Designing an antibody Fv against a gamma-butyrobetaine hydroxylase-like domain

The target, a gamma-butyrobetaine hydroxylase-like N-terminal domain-containing protein from Verrucomicrobiota: MPPFPLPLSPQSVAVMGNELAISWNDGEEQYLPLSSLRIACPCATCAGEPDVMGQTSLIRKTLTPESFLLKSYEFVGGYALQFQWNDGHRTGIYSYSYLRDLQK

The starting Fv: VH: QITLKESGPTLVKPTQTLTLTCTVSGFSLTDYNVHWIRQPPGKALEWLGVIYSLGSTEYNAAFMSRLTITKDNSKNQVVLTMNNMDPVDTATYYCAREYDTSYADDYWGQGTLVTVSS VL: DIQMTQSPSSLSASVGDRVTITCKASQDIDKFLAWYQQKPGKAPKLLIYDASKRYTGVPDRFSGSGYGTDFTFTISSLQPEDIATYFCQQDMEYPLTFGQGTKLEIK

Predicted complex (target, then binder):
């Protein structure tokens, strides 16, 4: 019986200048601009929530230069990262698959 | 060593404009966000607003029509201006530095009591 | 605005006692809660941030827990120097809001 593939997870995460550097457990290295991470924030306020009809209501915060400064990040439940931004935004939960699918 | 110190008038007449200066030392205003918070006698702390490291501001909506926060990075000063003072604005006013890995305030000034009365 | 409700409003305990203070938020604030100590005539001091993380230099007897709306602050063994008012603050959304405080006295 073939083994199940390992779940995608980071081996290391670091902030390097204006980028987030991720080394994945499959050997891939990824470098994501912090500005791209902020623009891609998946939280309800940034991305909107689907209603019962599947339509998304987009709720946008006005971004400022503060919005692109990262204060910190934390691991969530072994499946995601949560980013804490200088403008007070901290509700975005980025799954590892979501991060992996973002442009390098 | 990191310090913040509030200075300005301690007595203000109703309708006058309050100007308080927060002088900081031991850190750069280009690296840290600074908040203004007040405490009316015997009451809970009230958040007034924040000036971010890059100069943007956010204000408590209850005060934003008469509140301005500015800073001069080279002078290490953050300035609170509050128009149209009223006796209910009597409080101890604090400036505080936001912690760099959290949104809590890790260093506070000693505070300055401002009394608003005729 | 998010309302923060602390209980009890005052508390009297003996040296060595375990002290517990609770803070409830009017809506979900995730882990975004801080605890402060304030002695009379002095500025608040940060003890706990992100619900459970001790600030640098804070003694191990101080701890916090909770998530969502219900949060607990604990002093495991009360010391004489712990006489103060303790209050919570939510930092999830503006305006930042504070609990009304718990005045702690030693018997």
């Amino acid at each position: 019986m073939p083994p199940f593939p390992l779940p995608l997870s980071p081996q290391s995460v670091a902030v390097m200048g204006n980028e987030l550097a991720i080394s994945w457990n499959d050997g891939e290295e990824q470098y994501l601009p912090l500005s791209s991470l902020r623009i891609a924030c998946p939280c309800a306020t940034c991305a909107g929530e689907p209603d019962v009809m599947g339509q998304t209501s987009l709720i946008r915060k006005t971004l400022t230069p503060e919005s692109f400064l990262l204060k910190s990040y934390e691991f969530v439940g072994g499946y995601a990262l949560q980013f804490q931004w200088n403008d007070g935004h901290r509700t975005g939960i980025y799954s590892y698959s979501y991060l992996r699918d973002l442009q390098k | 060593q990191i310090t913040l110190k509030e200075s300005g008038p301690t007595l203000v007449k109703p309708t006058q404009t309050l100007t308080l200066t927060c002088t900081v030392s031991g850190f750069s205003l280009t690296d840290y966000n600074v908040h203004w918070i007040r405490q009316p006698p015997g009451k809970a702390l009230e958040w007034l607003g924040v000036i971010y490291s890059l100069g943007s501001t956010e204000y408590n909506a209850a005060f934003m029509s008469r509140l301005t926060i500015t800073k001069d990075n080279s002078k290490n000063q953050v300035v609170l201006t509050m128009n149209n003072m009223d006796p209910v604005d009597t409080a101890t006013y604090y400036c505080a530095r936001e912690y760099d890995t959290s949104y809590a305030d890790d260093y506070w000034g000693q505070g300055t009591l401002v009394t608003v009365s005729s | 605005d998010i309302q923060m409700t602390q209980s009890p409003s005052s508390l009297s305990a003996s040296v060595g006692d375990r002290v517990t203070i609770t803070c409830k938020a009017s809506q979900d604030i995730d882990k975004f809660l801080a605890w402060y100590q304030q002695k009379p005539g002095k500025a608040p001091k940060l003890l706990i941030y992100d619900a459970s993380k001790r600030y640098t230099g804070v003694p191990d007897r101080f701890s916090g827990s909770g998530y969502g709306t219900d949060f607990t602050f604990t002093i495991s063994s009360l010391q004489p120097e712990d006489i103060a008012t303790y209050f919570c603050q939510q930092d999830m959304e503006y305006p930042l809001t504070f609990g009304q405080g718990t005045k702690l006295e030693i018997k």

The site runs from a helix bearing Pro65 and Glu66, across strands bearing Lys71, Glu74 and Gln84, to a loop bearing Asn86 and Arg90. Binder residues are marked VH or VL, target residues are unmarked, and numbering is sequential along each chain. All structures and outcomes are computed predictions that experiments would have to confirm.

1. What do VH Leu54Arg, Glu98Ser and Tyr103Trp do alongside VL Asp91Glu? The original residues respectively pack against the helix, pair with Lys71, lie across Lys71, Gln84, Gly88 and Arg90, and pair with Arg90. Predicted affinity decreases sharply, and the start remains the running best. No reliable pose emerges, so lost packing and a lost salt bridge are only possible causes.

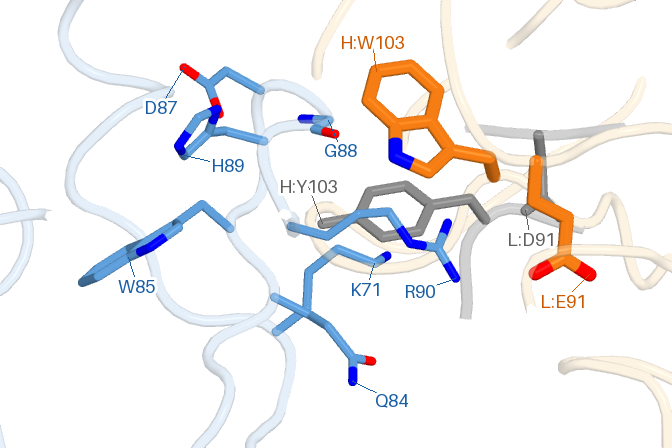
VH Tyr103Trp and VL Asp91Glu are overlaid on the earlier pose near Lys71 and Arg90, with old side chains gray, new ones orange and target residues blue. Each close-up shows one of several predicted models, with close polar atoms joined by dashes; the description keeps to bonds found in a majority of the models.

2. How do VH Tyr52Trp and VL Asp50Glu fare? The tyrosine touches Glu66, Asn86 and Asp87, while the aspartate pairs with Arg90 near the like-charged Glu74. The variant ranks higher and becomes the running best. The tryptophan packs against Glu66 and Asp87, and VH Ser56 gains a hydrogen bond to Glu66. Better helix contacts may outweigh the loss of Arg90's salt bridges to VL positions 50 and 91.

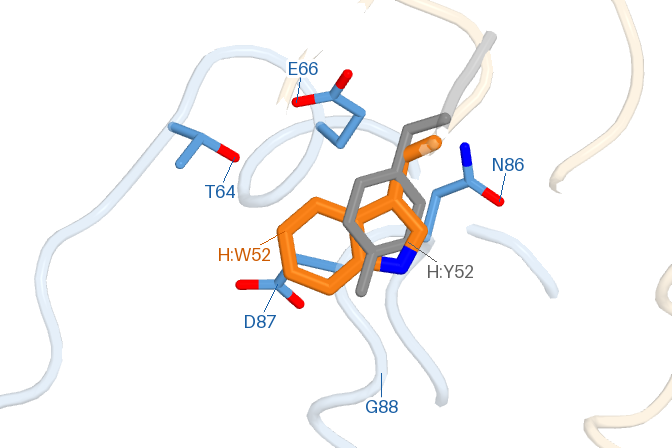
VH Tyr52Trp is shown beside Glu66, Asn86 and Asp87.

3. What about VH Tyr103Phe with VL Glu50Asp? The tyrosine hydrogen-bonds to the Trp85 and His89 backbone, and the glutamate sits near Glu74. Predicted affinity hardly moves, so neither is kept. Phenylalanine loses those bonds while aspartate regains the Arg90 salt bridge, perhaps an even trade.

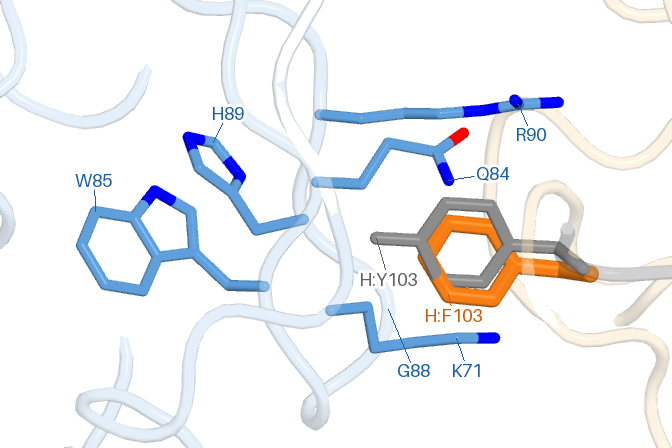
VH Tyr103Phe is shown with Lys71, Trp85, His89 and Arg90.

4. What follows from VH Ser53Thr, Gly55Ala, Tyr99Leu and Thr101Glu? The serine hydrogen-bonds to Asn86, the glycine and tyrosine backbones bond to Glu66 and Lys71 respectively, and the threonine grazes the strands. This variant ranks far lower and is dropped. Its placement is uncertain, but added bulk may crowd the CDR-H2 loop.

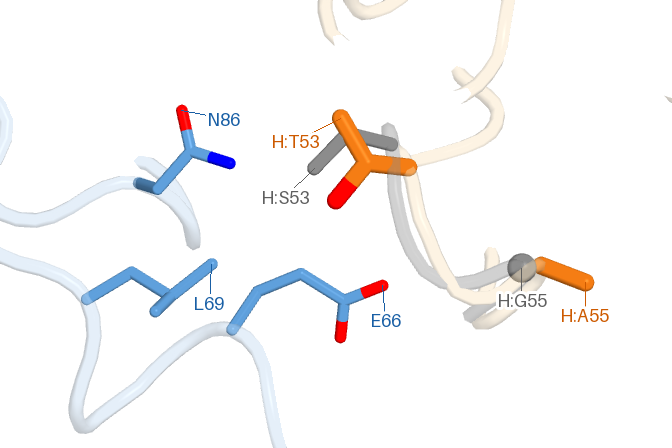
VH Ser53Thr and Gly55Ala are overlaid on the earlier pose near Glu66 and Asn86.

5. How do VH Tyr99Gly and Ser102Tyr combine with VL Glu50Asp and Met92Leu? Both VH residues bond to Lys71 through their backbones, the glutamate neighbours Glu74, and the methionine backbone bonds to Arg90. The set is predicted to boost binding and is carried forward. The Lys71 bonds persist, leucine packs against Arg90, and the VH Thr101 backbone reaches Ser72. Glycine may help CDR-H3 settle, though no mutation is isolated.

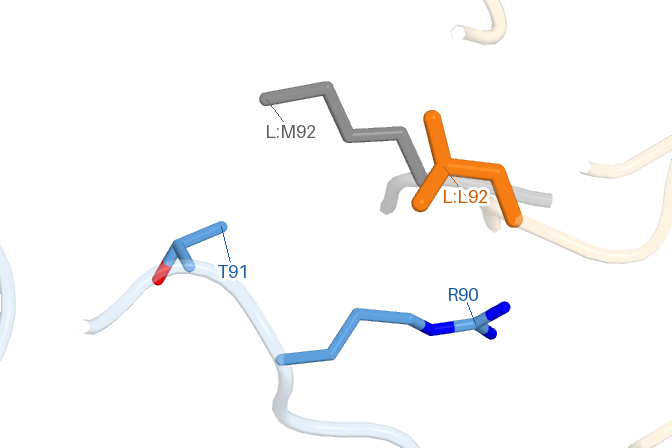
VL Met92Leu is shown beside Arg90 and Thr91.

6. What happens with VH Ser53His and Glu98Asp? The serine bonds to Asn86, and the glutamate forms a salt bridge with Lys71. Predicted affinity decreases greatly, and the running best stands. There is no dependable structure, but histidine may be too large, or aspartate too short to reach the lysine.

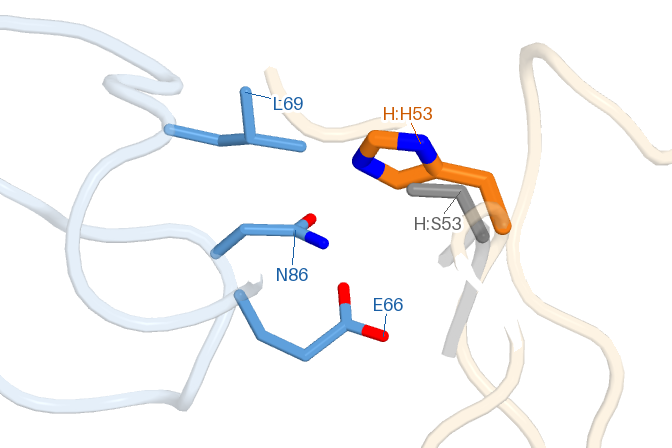
VH Ser53His is overlaid on the earlier pose near Leu69 and Asn86.

7. And VH Trp52Asn with Ser53Val? The tryptophan rests against Glu66 and Asp87, and both residues hydrogen-bond to Asn86. The pair ranks far lower and is discarded. Its contacts cannot be trusted, though losing both a broad ring and a hydroxyl plausibly loosens the hold on this target loop.

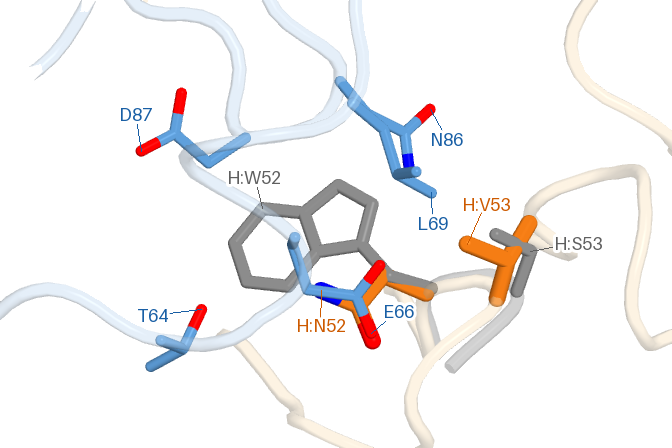
VH Trp52Asn and Ser53Val are overlaid on the earlier pose near Glu66, Asn86 and Asp87.

8. Where do VH Trp52Tyr and VL Phe32Met lead? The tryptophan bonds to the Asn86 backbone, and the phenylalanine leans on Arg90. The variant ranks about level and is not adopted. Tyrosine bonds to the Asp87 backbone instead and methionine still covers Arg90, so each seems an adequate substitute.

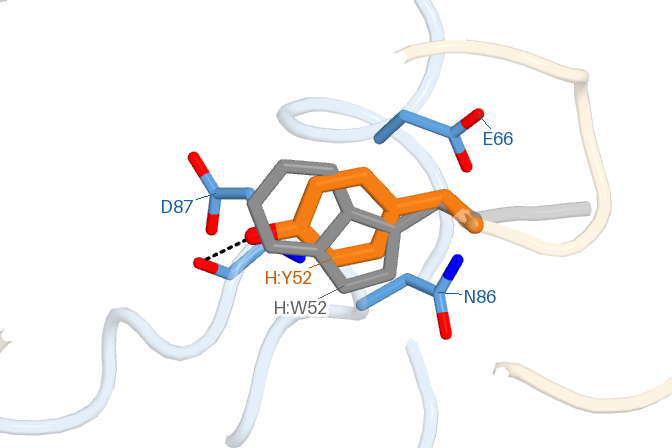
VH Trp52Tyr is shown with Glu66, Asn86 and Asp87.

9. What comes of VH Leu54Ile and Tyr103Leu? The leucine nestles against Pro65, Glu66 and Leu69, while the tyrosine spans Lys71, Gln84, Gly88 and Arg90. Together the mutations are predicted to diminish binding severely, and both are dropped. No clear pose results; isoleucine's branching may suit the helix poorly, or leucine may be no replacement for a flat ring.

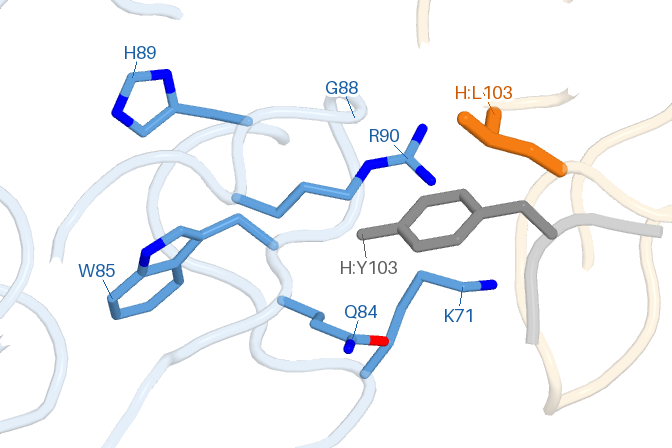
VH Tyr103Leu is overlaid on the earlier pose near Lys71, Gln84 and Arg90.

10. How does VH Ser53Tyr do with VL Phe32Asp? The serine bonds to Asn86, and the phenylalanine covers Arg90. Predicted affinity decreases steeply, leaving the running best unchanged. Although aspartate could pair with arginine, no convincing complex appears, perhaps because tyrosine crowds Asn86 or Arg90 loses its nonpolar cover.

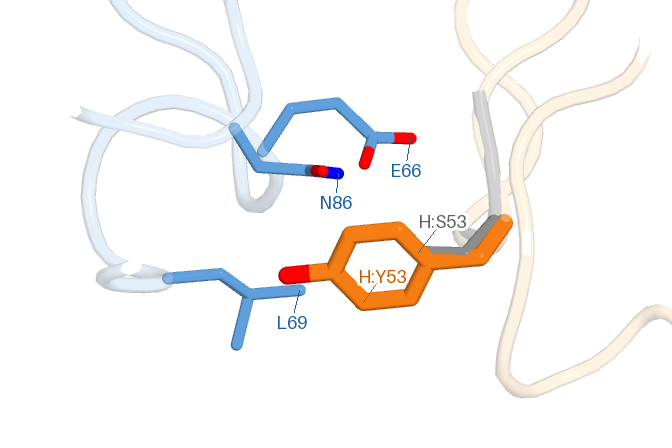
VH Ser53Tyr is overlaid on the earlier pose near Glu66 and Asn86.

11. What is the effect of VH Ser56Arg and Thr101Trp? The old residues touch Glu66 and Ser72 respectively, through packing and backbone hydrogen bonds. The variant ranks much lower and is set aside. With the pose unresolved, one guess is that bulk disrupts these close approaches, outweighing arginine's attraction to Glu66.

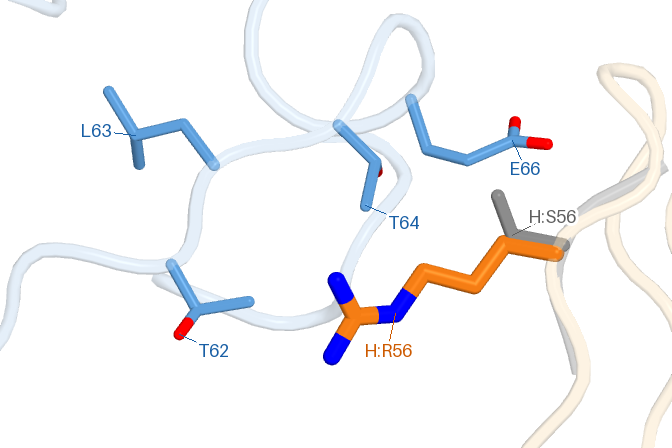
VH Ser56Arg is overlaid on the earlier pose near Thr64 and Glu66.

12. What if VH Trp52Tyr, Asp100Glu, Tyr102Ser and Tyr103Phe come together? The first position bonds to the Asn86 backbone, the middle two to Lys71, and the last to the Trp85 backbone. Predicted affinity is about the same, and the running best stays. Glutamate and serine only brush Lys71, but phenylalanine preserves the packing, and new bonds from VH Tyr52 and VH Asn33 to the target backbone may compensate.

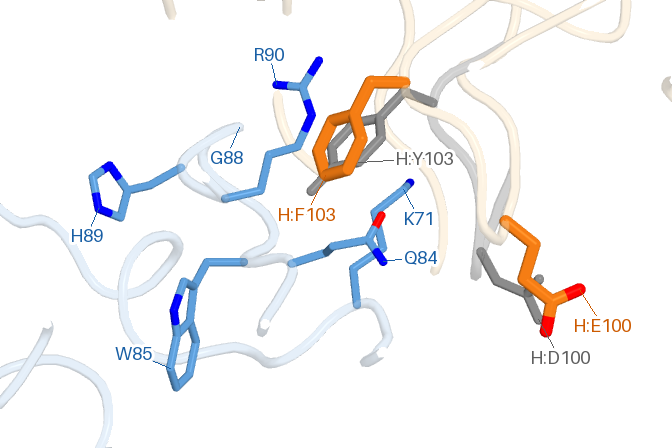
VH Tyr103Phe and Asp100Glu are shown with Lys71, Gln84 and Arg90.

13. How do VH Asp100Glu and Tyr103Phe fare with VL Phe32Trp and Tyr94His? In VH, the aspartate backbone bonds to Lys71 and the tyrosine to Trp85; in VL, the phenylalanine meets Arg90 and the tyrosine skims Asp87 and Gly88. Predicted affinity increases, and all four enter the running best. Glutamate keeps the backbone bond, phenylalanine keeps the packing, and histidine makes no lasting contact. Tryptophan covers Gln84 as well as Arg90, a plausible but unproven source of the gain.

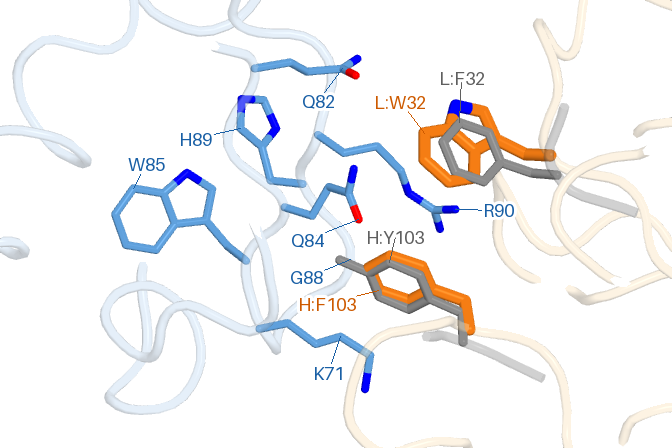
VH Tyr103Phe and VL Phe32Trp are shown with Lys71, Gln84 and Arg90.

14. What do VH Gly99His and Tyr102Gly bring with VL Trp32Phe and His94Tyr? Both VH backbones bond to Lys71, the tryptophan covers Gln84 and Arg90, and the histidine has no steady partner. The variant ranks far lower and is not kept. Both Lys71 bonds fade and phenylalanine misses Gln84, losses that probably outweigh the new tyrosine's packing against Gly88.

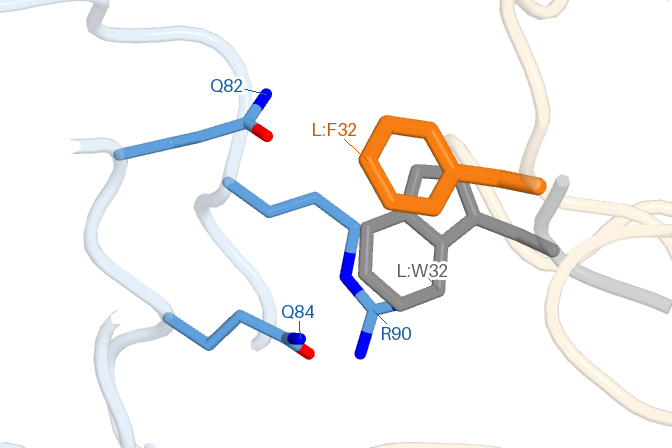
VL Trp32Phe is shown beside Gln82, Gln84 and Arg90.

15. What about VH Gly55Ser and Phe103Ile? The glycine backbone bonds to Glu66, and the ring lies against Lys71, Gln84, Gly88 and Arg90. The pair is predicted to diminish binding greatly and is dropped. No trustworthy pose explains why, but the turn may need glycine's flexibility, or the target patch an aromatic face.

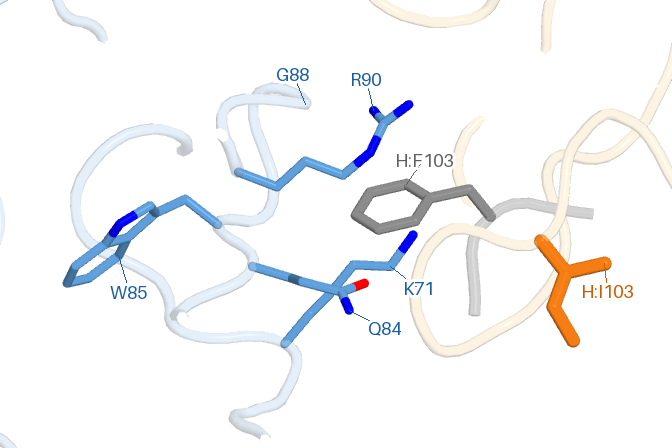
VH Phe103Ile is shown with Lys71, Gln84, Gly88 and Arg90.

16. How do VH Ser53Tyr, Leu54Gln, Ser56Lys and Gly99Asp compare? The old residues contact Asn86, the helix, Glu66 and Lys71, respectively. Predicted affinity decreases sharply, and the running best holds. The variant cannot be placed reliably; crowding and lost hydrophobic packing in CDR-H2 may contribute.

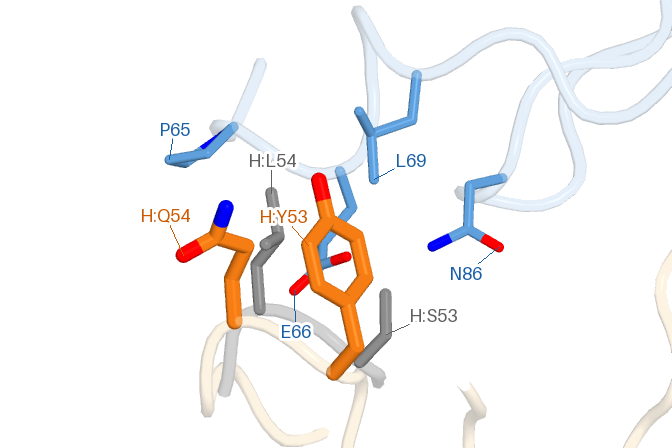
VH Ser53Tyr and Leu54Gln are overlaid on the earlier pose near Pro65, Glu66, Leu69 and Asn86.

The overall best is variant 13, which ranks far higher than the start, with moderate confidence in its predicted interface. It carries VH Tyr52Trp, Tyr99Gly, Asp100Glu, Ser102Tyr and Tyr103Phe, and VL Phe32Trp, Met92Leu and Tyr94His.

Its sequence: VH: QITLKESGPTLVKPTQTLTLTCTVSGFSLTDYNVHWIRQPPGKALEWLGVIWSLGSTEYNAAFMSRLTITKDNSKNQVVLTMNNMDPVDTATYYCAREGETYFADDYWGQGTLVTVSS VL: DIQMTQSPSSLSASVGDRVTITCKASQDIDKWLAWYQQKPGKAPKLLIYDASKRYTGVPDRFSGSGYGTDFTFTISSLQPEDIATYFCQQDLEHPLTFGQGTKLEIK

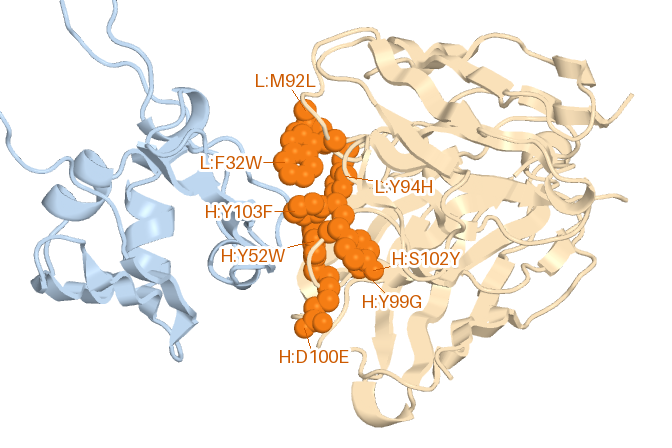
The final complex shows the target in pale blue and the binder in pale orange, with side chains that differ from the start as orange spheres.

What does this target want from a binder? Around Glu66 and Asn86, the predictions favor tryptophan or tyrosine at VH 52, followed by a small hydrogen-bonding VH Ser53, a hydrophobic VH Leu54, and compact VH Gly55 and Ser56. At Lys71 they favor a salt bridge from VH Glu98, backbone hydrogen bonds from CDR-H3, and phenylalanine or tyrosine at VH 103, whose ring appears to matter more than its hydroxyl. In the best model, VL Trp32 and Leu92 give Arg90 nonpolar cover, VL Asp91 balances its charge, and VL Lys31 and Lys53 pair with Glu74.

The predictions argue against altering VH 53 through 56, shortening VH Glu98, or placing an aliphatic residue at VH 103. Each warning is an inference, since these mutations always come with others.